Biochemist: A phenylalanine sits on a strand at this site, between a histidine and a proline. It belongs to an SH2 domain of the human tyrosine-protein kinase ZAP-70, our target: FFYGSISRAEAEEHLKLAGMADGLFLLRQCLRSLGGYVLSLVHDVRFHHFPIERQLNGTYAIAGGKAHCGPAELCEFYSRDPDGLPCNLRKPC

The starting design is a 76-residue minibinder: QKSKYEGLSEEEMDDAENAYAFQALHLKRQLEKGIKAAKNAAKKQKKARKNYKKRKKFLKKRYKRQMKRLRKKFQQ

Co-folded model of the target and the binder:
Amino acid sequence: FFYGSISRAEAEEHLKLAGMADGLFLLRQCLRSLGGYVLSLVHDVRFHHFPIERQLNGTYAIAGGKAHCGPAELCEFYSRDPDGLPCNLRKPC
Amino acid sequence: QKSKYEGLSEEEMDDAENAYAFQALHLKRQLEKGIKAAKNAAKKQKKARKNYKKRKKFLKKRYKRQMKRLRKKFQQ
């Protein structure tokens, strides 16, 4: 589900080709911040992009969300608990 | 490169909207979890009250039986 340094538009194209089901997601590197990521998620046939910031203590979080040890752990958590996401992560693109 | 600069501004606005939506849903779901926990605590309290009433009734019946035996013993 990790797509490296792709743009938002490229991420949306991958999601379109994969069928736009609710909970379809991918993880990509944030082009605007060092060491950050973006979670790109489909819900209600819409794209939702959530920047994941690398904290000073080396953890990762969506702003206002829980801190995680890494981007993989973050995705694992949100597969079980949507918290602030429109839905939980269900299918990797 | 015009779409590059426009895309950055649009992304920043979209990021702000998603940040607000994320935090709002988090708060709503925390409220829902808190209400559920309060309802479960209320059910547990109601069950404890019922158990107290059952035990009190049993103790009263036992006391009545013991007193009946005592009275019979001292009628001689």
């Amino acid at each position: 589900f990790f797509y490296g340094s792709i743009s938002r538009a490229e991420a949306e194209e991958h999601l379109k080709l994969a069928g736009m089901a609710d909970g379809l997601f991918l993880l990509r590197q944030c082009l605007r911040s060092l060491g950050g990521y973006v979670l790109s998620l489909v819900h209600d046939v819409r794209f939702h992009h959530f920047p994941i910031e690398r904290q000073l203590n080396g953890t990762y979080a969506i702003a206002g969300g829980k801190a995680h040890c890494g981007p993989a752990e973050l995705c694992e958590f949100y597969s079980r608990d949507p918290d602030g996401l429109p839905c939980n992560l269900r299918k990797p693109c | 490169q015009k779409s590059k600069y426009e895309g950055l501004s649009e992304e920043e606005m979209d990021d702000a909207e998603n940040a607000y939506a994320f935090q709002a849903l988090h708060l709503k779901r925390q409220l829902e979890k808190g209400i559920k926990a309060a309802k479960n605590a209320a059910k547990k309290q109601k069950k404890a009250r019922k158990n107290y009433k059952k035990r009190k009734k049993f103790l009263k019946k036992r006391y009545k039986r013991q007193m009946k035996r005592l009275r019979k013993k001292f009628q001689q």

What kind of evidence do we have?

Structural biologist: The structures are computer models, and every effect on binding is predicted from them, with nothing measured. Each variant makes one or more swaps in the template, meaning the best binder so far.

Biochemist: What does Lys73→Ala do, in the binder's second helix?

Structural biologist: The starting design has no reliable placement on the target, so Lys73 has no assignable partner. The variant ranks about the same, and its placement is just as uncertain.

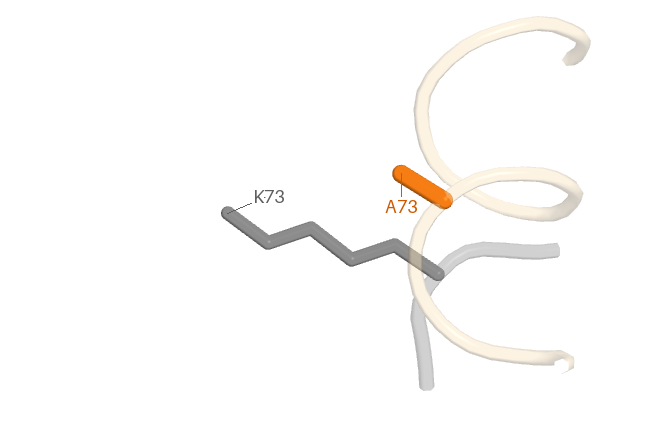
Lys73→Ala, with the old binder overlaid on the new pose and no target residue near enough to draw; close-ups show old side chains in gray, new ones in orange and target residues in blue. The close-ups each come from a single predicted structure, whose polar contacts are dashed; the discussion ignores those that don't recur across predictions.

Biochemist: And Asp14→Glu + Leu25→Thr + Arg71→Lys?

Structural biologist: The first two lie in the first helix and the third in the second, all without known partners. The rank is essentially unchanged. Two swaps that preserve charge and one that adds polarity leave the binding mode unresolved.

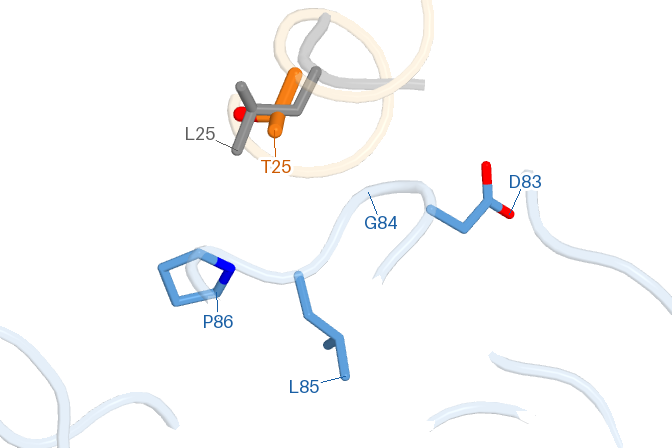
Leu25→Thr beside target Asp83, Gly84, Leu85 and Pro86.

Biochemist: What about Gly7→Phe + His26→Arg + Asn40→Lys?

Structural biologist: Gly7 is in a loop and the others are in the first helix, again with no assignable contacts. This variant is predicted to bind better and becomes the template. The first helix now has a defined place on the target. Arg26 forms a salt bridge with target Asp83, lies against that residue and Gly65, and hydrogen-bonds to the target backbone at Gly64. Phe7 and Lys40 make no lasting contact. Arginine's reach and charge seem suited to spanning two target loops, but with three simultaneous swaps I cannot credit it alone.

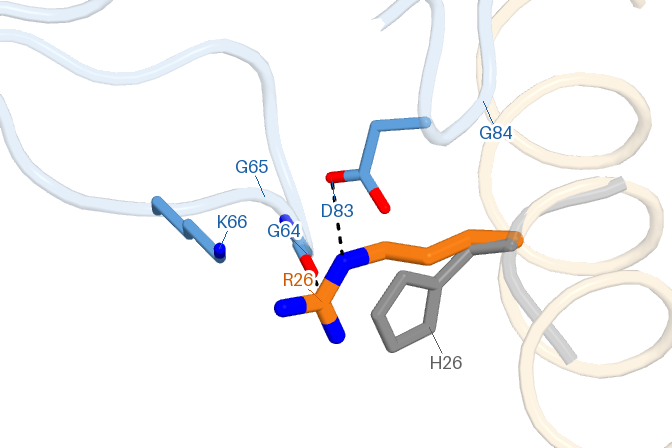
His26→Arg with target Gly64, Gly65 and Asp83.

Biochemist: How does Asn18→Ser + Gln23→Thr + Arg29→Ser fare?

Structural biologist: All are in the first helix. Asn18 hydrogen-bonds to the backbone of target His49 and touches Phe50, the strand phenylalanine you mention. Gln23 rests on target Gly64. Arg29 meets target Pro82 and bonds to the target backbone at Asp83 and Leu85. The variant ranks far worse and has no dependable placement. Serine is probably too short to replace arginine's bonds, though the other swaps may contribute.

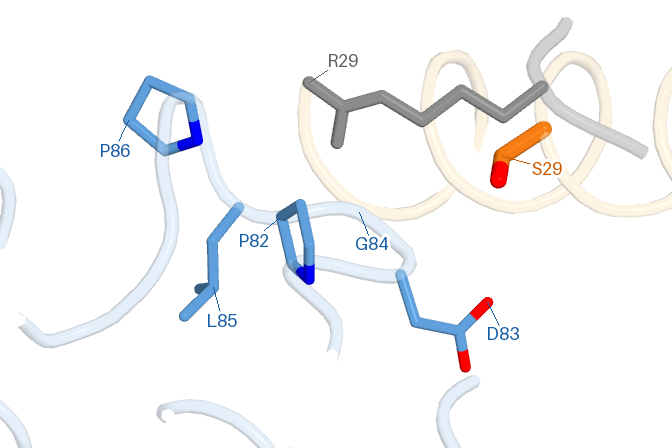
Arg29→Ser beside the target loop from Pro82 to Pro86.

Biochemist: And Asn18→Ser alone, at that contact with target His49 and Phe50?

Structural biologist: It ranks level with the template, which keeps Asn18. Serine makes the same backbone bond and packing contact, so either small polar residue appears adequate. That points to position 23, position 29 or the combination as the cause of the previous loss.

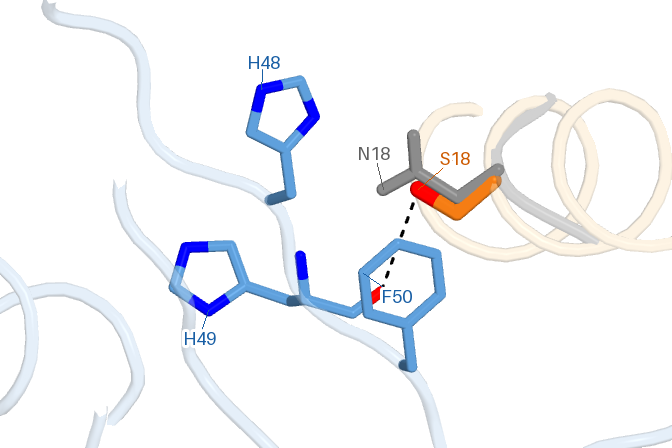
Asn18→Ser with target His48, His49 and Phe50.

Biochemist: What happens with Glu12→Gln?

Structural biologist: Glu12, early in the first helix, only grazes target Arg32. Predicted binding is about the same, and glutamine grazes it too. Binder Glu11 loses its salt bridges to target Arg8 and Arg32, and binder Asp15 loses its bridge to the latter, while binder Arg29 gains a backbone bond to target Pro86. Those particular bridges may count for little.

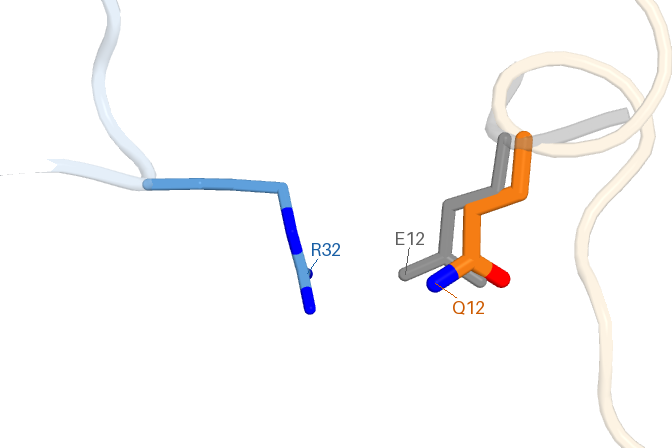
Glu12→Gln near target Arg32.

Biochemist: And Glu12→Met, at the same glancing contact?

Structural biologist: Again the rank holds steady, so Glu12 stays. Methionine hardly reaches target Arg32, binder Leu8 now leans on that arginine, and binder Glu11 loses both bridges. Position 12 seems too peripheral for its chemistry to matter much.

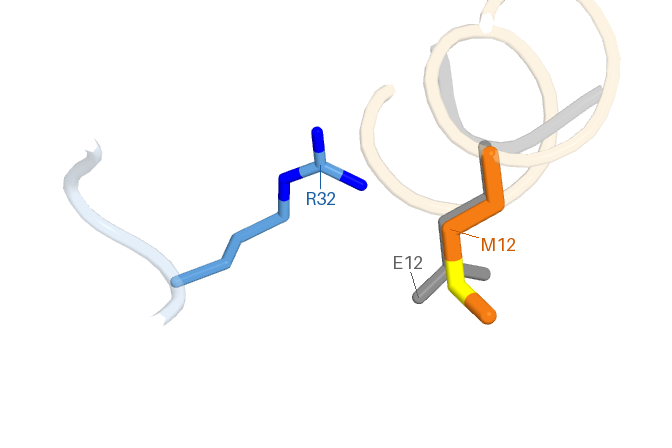
Glu12→Met near target Arg32.

Biochemist: What of Glu12→Gln + Glu17→Lys + Arg26→His?

Structural biologist: Glu12 skims target Arg32, Glu17 in the same helix has no steady partner, and Arg26 links target Gly64, Gly65 and Asp83. The variant is predicted to bind about as well as the template. Gln12 and Lys17 make no persistent contact, while His26 touches and hydrogen-bonds to target Asp83. A hydrogen bond there may be enough, which casts doubt on arginine as the source of the earlier gain.

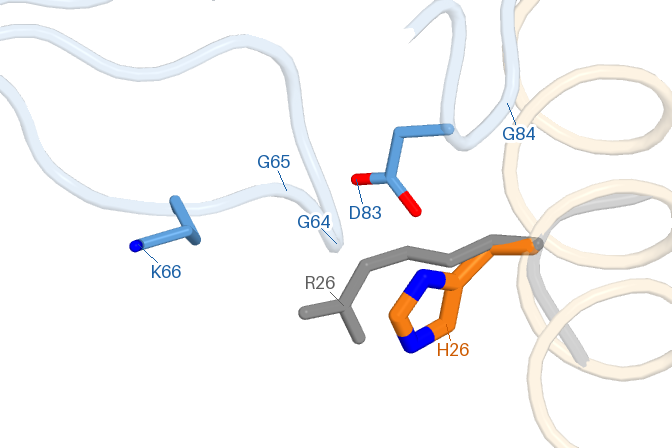
Arg26→His with target Gly64, Gly65 and Asp83.

Biochemist: How about Glu11→Tyr + Phe22→Ser + Arg29→His?

Structural biologist: Glu11 pairs with target Arg8 and Arg32, and Arg29 holds the target backbone at Asp83 and Leu85. Phe22, midway along the first helix, nestles among target Phe50, Ile62, Gly65, Tyr78, Gly84 and Leu85. These swaps are predicted to destabilize the complex greatly, and no clear binding mode survives. Serine would leave that largely hydrophobic pocket unfilled, a plausible cause, although two other contact residues change with it.

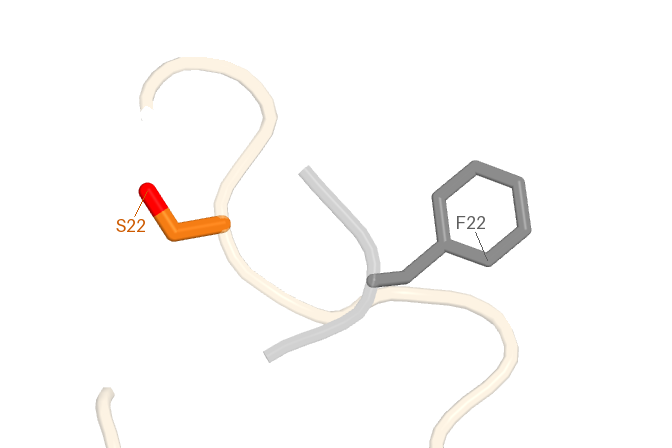
Phe22→Ser, with the old binder overlaid on the new pose and no target residue near enough to draw.

Biochemist: And Asp15→Asn + Phe22→His + Gln23→Phe?

Structural biologist: Asp15 bridges to target Arg8 and Arg32 and touches target Pro51. Phe22 fills the pocket, and Gln23 lies against target Gly64. This one is predicted to bind far worse, with no trustworthy placement. Histidine keeps a ring, but a smaller, more polar one that probably suits the pocket poorly. The lost charge at 15 or the added bulk at 23 could also hurt.

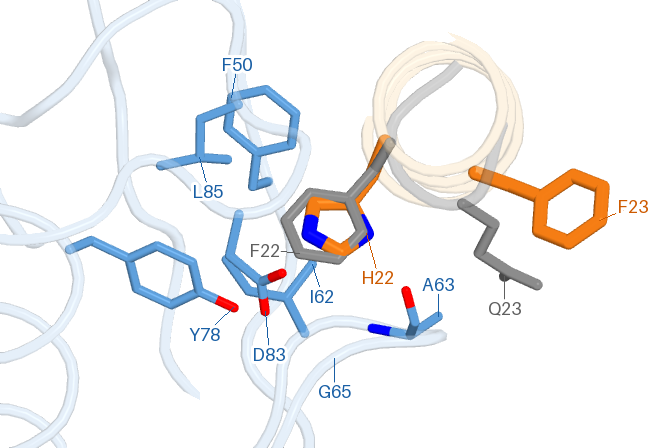
Phe22→His + Gln23→Phe with target Phe50, Ile62, Ala63, Tyr78 and Leu85.

Biochemist: What comes of Glu12→Tyr + Asp14→Gln + Phe22→Gly?

Structural biologist: Glu12 brushes target Arg32, Asp14 forms a salt bridge with target Arg8, and Phe22 occupies the pocket. The variant ranks far worse and cannot be placed with confidence. Glycine offers the pocket no side chain and tends to weaken a helix. All three variants that replace Phe22 lose their placement, which suggests it is an anchor, though none changes it alone.

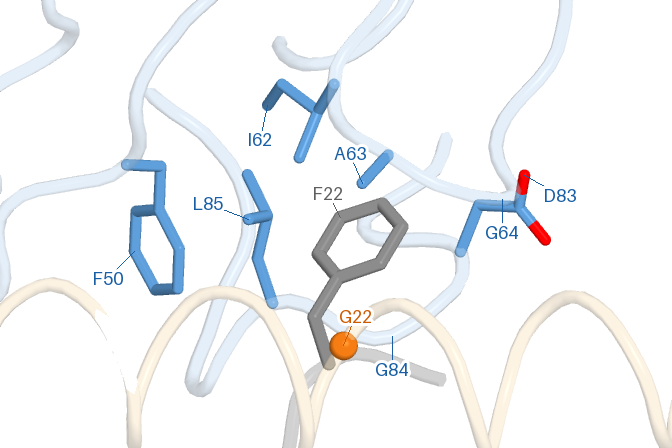
Phe22→Gly with target Phe50, Ile62, Gly84 and Leu85.

Biochemist: What does the reversal Phe7→Gly do?

Structural biologist: Phe7 sits in its loop without a regular target partner. Predicted binding is essentially unchanged, and glycine has no partner either. Nearby, target Arg32 trades its bridges with binder Glu11 and Asp15 for a bridge with binder Glu12 and a hydrogen bond with binder Ser9. Phe7 remains in the template but looks dispensable.

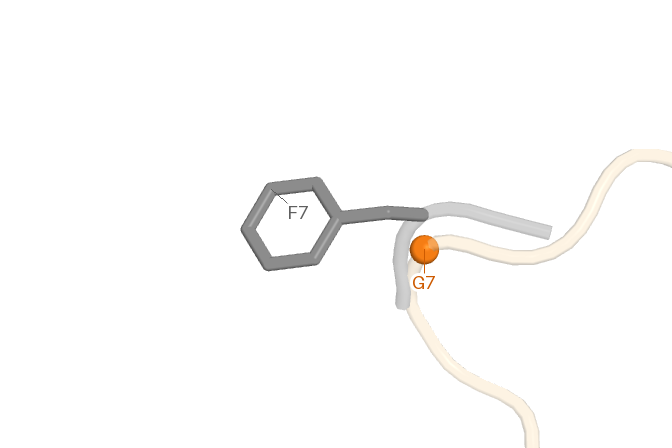
Phe7→Gly, with no target residue close enough to show.

Biochemist: And Gln45→His + Lys46→Pro + Lys57→Arg?

Structural biologist: The first two are in the loop between the helices and Lys57 is in the second helix, none in steady contact with the target. The variant ranks better, and all three swaps enter the template. The new residues make no steady contact either, so the contacts do not explain the gain. Proline might stiffen the loop, but that is conjecture.

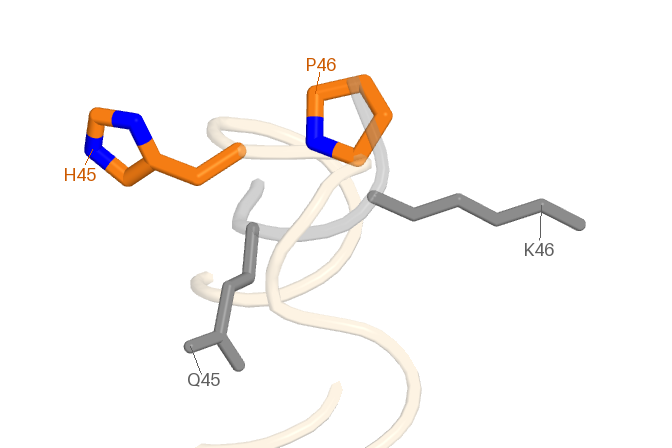
Gln45→His + Lys46→Pro, with no target residue within drawing distance.

Biochemist: What about Ala19→Ile?

Structural biologist: Ala19 lies one helical turn from binder Phe22 and has no consistent target contact. The swap is predicted to stabilize the complex and is carried forward. Isoleucine reaches target Pro51 and Ala63, and binder Glu12 gains a salt bridge to target Arg32. The larger hydrophobic side chain probably fills space that alanine leaves open, extending the nonpolar contact beside the pocket. Here the gain belongs to a single swap.

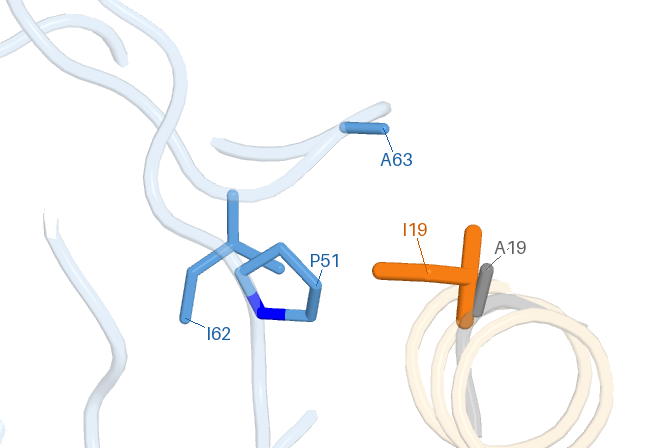
Ala19→Ile with target Pro51, Ile62 and Ala63.

Biochemist: How does Glu12→Trp + Asn18→Tyr + Arg29→Val compare?

Structural biologist: Glu12 now pairs with target Arg32, Asn18 meets target His49 and Phe50, and Arg29 grips the target loop at Pro82, Asp83 and Leu85. The variant is predicted to bind far worse, and its position becomes uncertain. Valine's side chain cannot donate hydrogen bonds, and tyrosine may crowd the strand where serine fits. Neither effect can be separated from that of the tryptophan.

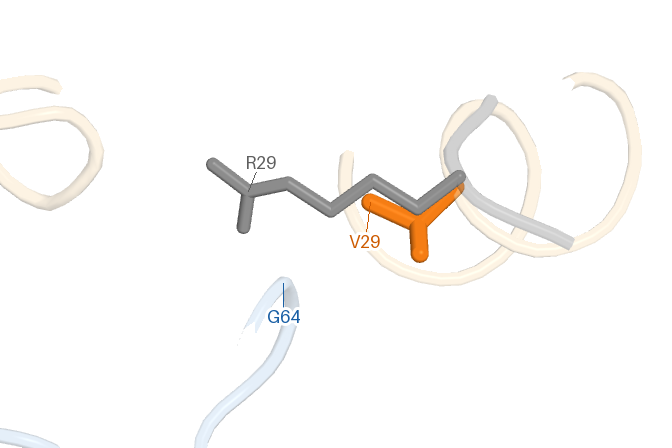
Arg29→Val, with the old binder overlaid on the new pose and target Gly64 drawn.

Biochemist: And Arg26→His by itself?

Structural biologist: In this template Arg26 bridges to target Asp83, bonds to the target's Gly64 backbone and touches its Gly65 and Gly84. The variant ranks about the same, so arginine stays. Histidine retains only packing and a hydrogen bond with target Asp83, while the binder's acidic residues lose some salt bridges and gain another. Arginine's extra contacts apparently add little.

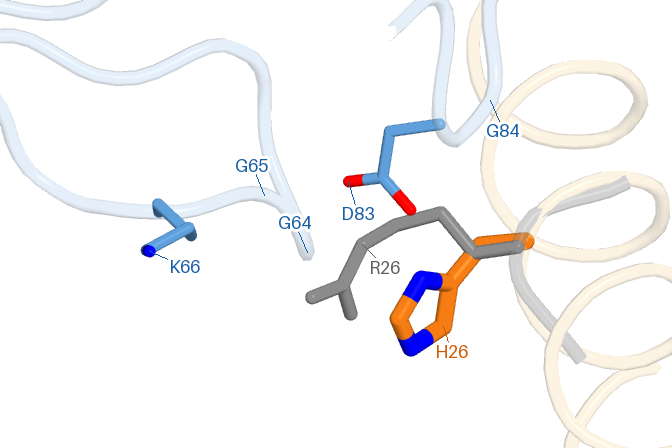
Arg26→His with target Gly64, Gly65, Asp83 and Gly84.

Biochemist: What happens with Ile19→Lys + Leu25→Asn + Gln30→Asn?

Structural biologist: Ile19 covers target Pro51 and Ala63, Leu25 rests on target Gly84, and Gln30, further along the helix, has no steady partner. This variant ranks worse. Lys19 keeps only the Ala63 contact, Asn25 still touches Gly84 and adds a bond to its backbone, and Asn30 stays unengaged. Binder Asp15 also loses its bridge to target Arg8 and its contact with target Pro51. A charge on that nonpolar patch may cost more than new hydrogen bonds repay, though the lysine is not isolated here.

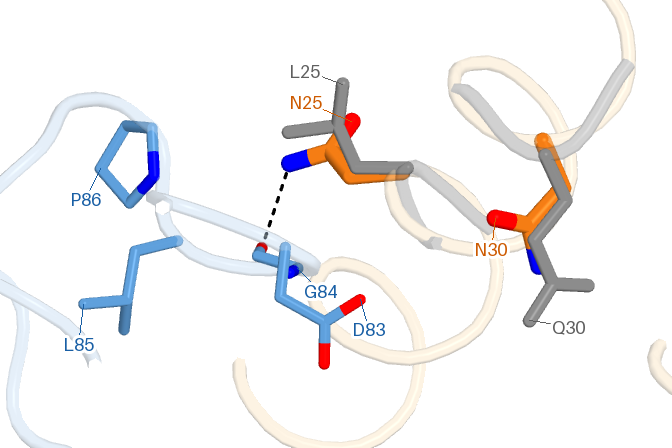
Leu25→Asn + Gln30→Asn with target Asp83, Gly84, Leu85 and Pro86.

Biochemist: And Asp14→Gln + Arg26→Lys + Arg29→Gln?

Structural biologist: Asp14 pairs with target Arg8, Arg26 spans target Gly64 and Asp83, and Arg29 lies along target Pro82 and Asp83 while bonding to that loop's backbone. The swaps are predicted to destabilize the complex. Gln14 reduces the salt bridge to a hydrogen bond, and Lys26 holds only target Asp83. Gln29 bonds to the target backbone at Asp83, Gly84 and Leu85 but lacks arginine's packing. Since histidine is tolerated at 26 with similarly narrow contacts, I suspect positions 14 and 29 more.

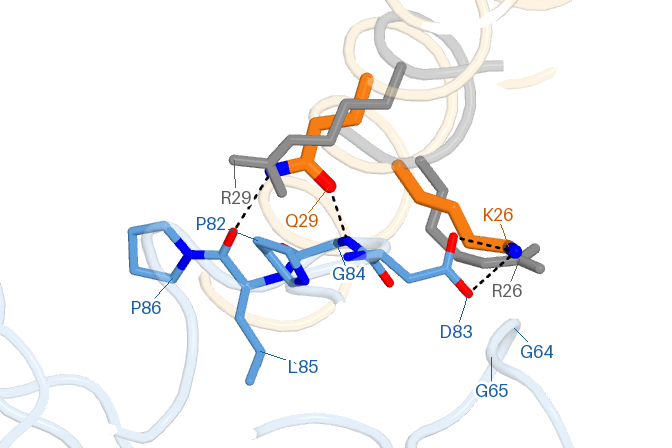
Arg26→Lys + Arg29→Gln with target Gly64, Gly65 and the loop from Pro82 to Pro86.

Biochemist: What about Glu12→Gln + Met13→Leu + Arg26→His?

Structural biologist: Glu12 bridges to target Arg32, its neighbor Met13 has no lasting contact, and Arg26 spans the two target loops. Predicted binding is comparable, and the template stands. Gln12 still touches target Arg32, Leu13 finds no partner, and His26 again bonds to target Asp83. Binder Glu11 and Asp15 lose their bridges to target Arg8, another sign that these pairs may be expendable.

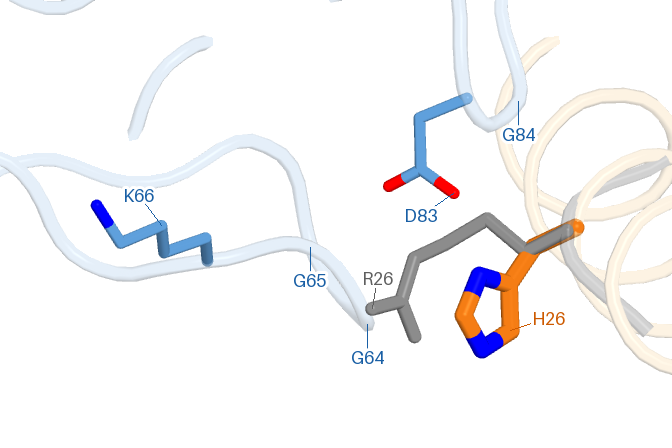
Arg26→His beside target Gly64, Gly65, Lys66, Asp83 and Gly84.

Biochemist: Which design is best overall?

Structural biologist: It carries Gly7→Phe + Ala19→Ile + His26→Arg + Asn40→Lys + Gln45→His + Lys46→Pro + Lys57→Arg. It ranks far better than the start, with moderate confidence in its predicted interface. Its sequence is: QKSKYEFLSEEEMDDAENIYAFQALRLKRQLEKGIKAAKKAAKKHPKARKNYKKRKRFLKKRYKRQMKRLRKKFQQ

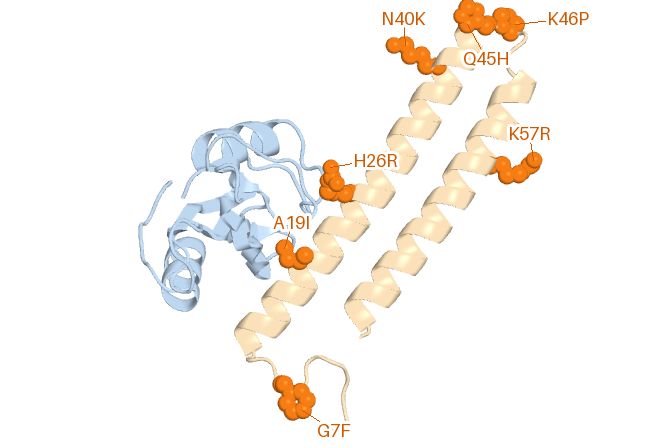
The whole final complex, with the target in pale blue, the binder in pale orange and side chains that differ from the start as orange spheres.

Biochemist: So what does this target want from a binder?

Structural biologist: The predictions favor one helix with a hydrophobic center and polar ends. At the center, binder Phe22 fills the pocket around target Phe50, Ile62, Tyr78 and Leu85, and binder Ile19 covers target Pro51 and Ala63. Beside them, a small polar residue at 18, asparagine or serine, bonds to the target strand.

At one end, they favor arginine at 29 against the backbone of the target's Asp83 loop, and arginine or histidine at 26 for that aspartate itself. Binder Lys33 adds a salt bridge to target Asp81, though no swap probes it. At the other end, acidic residues at 11, 12, 14 and 15 face target Arg8 and Arg32, with shifting pairings and considerable freedom at 12.

The predictions argue against small or polar residues at 22, lysine at 19 and shorter replacements for Arg29, though each of those warnings rests on variants with several swaps. The clearest single lesson is the predicted gain from extending hydrophobic contact at 19.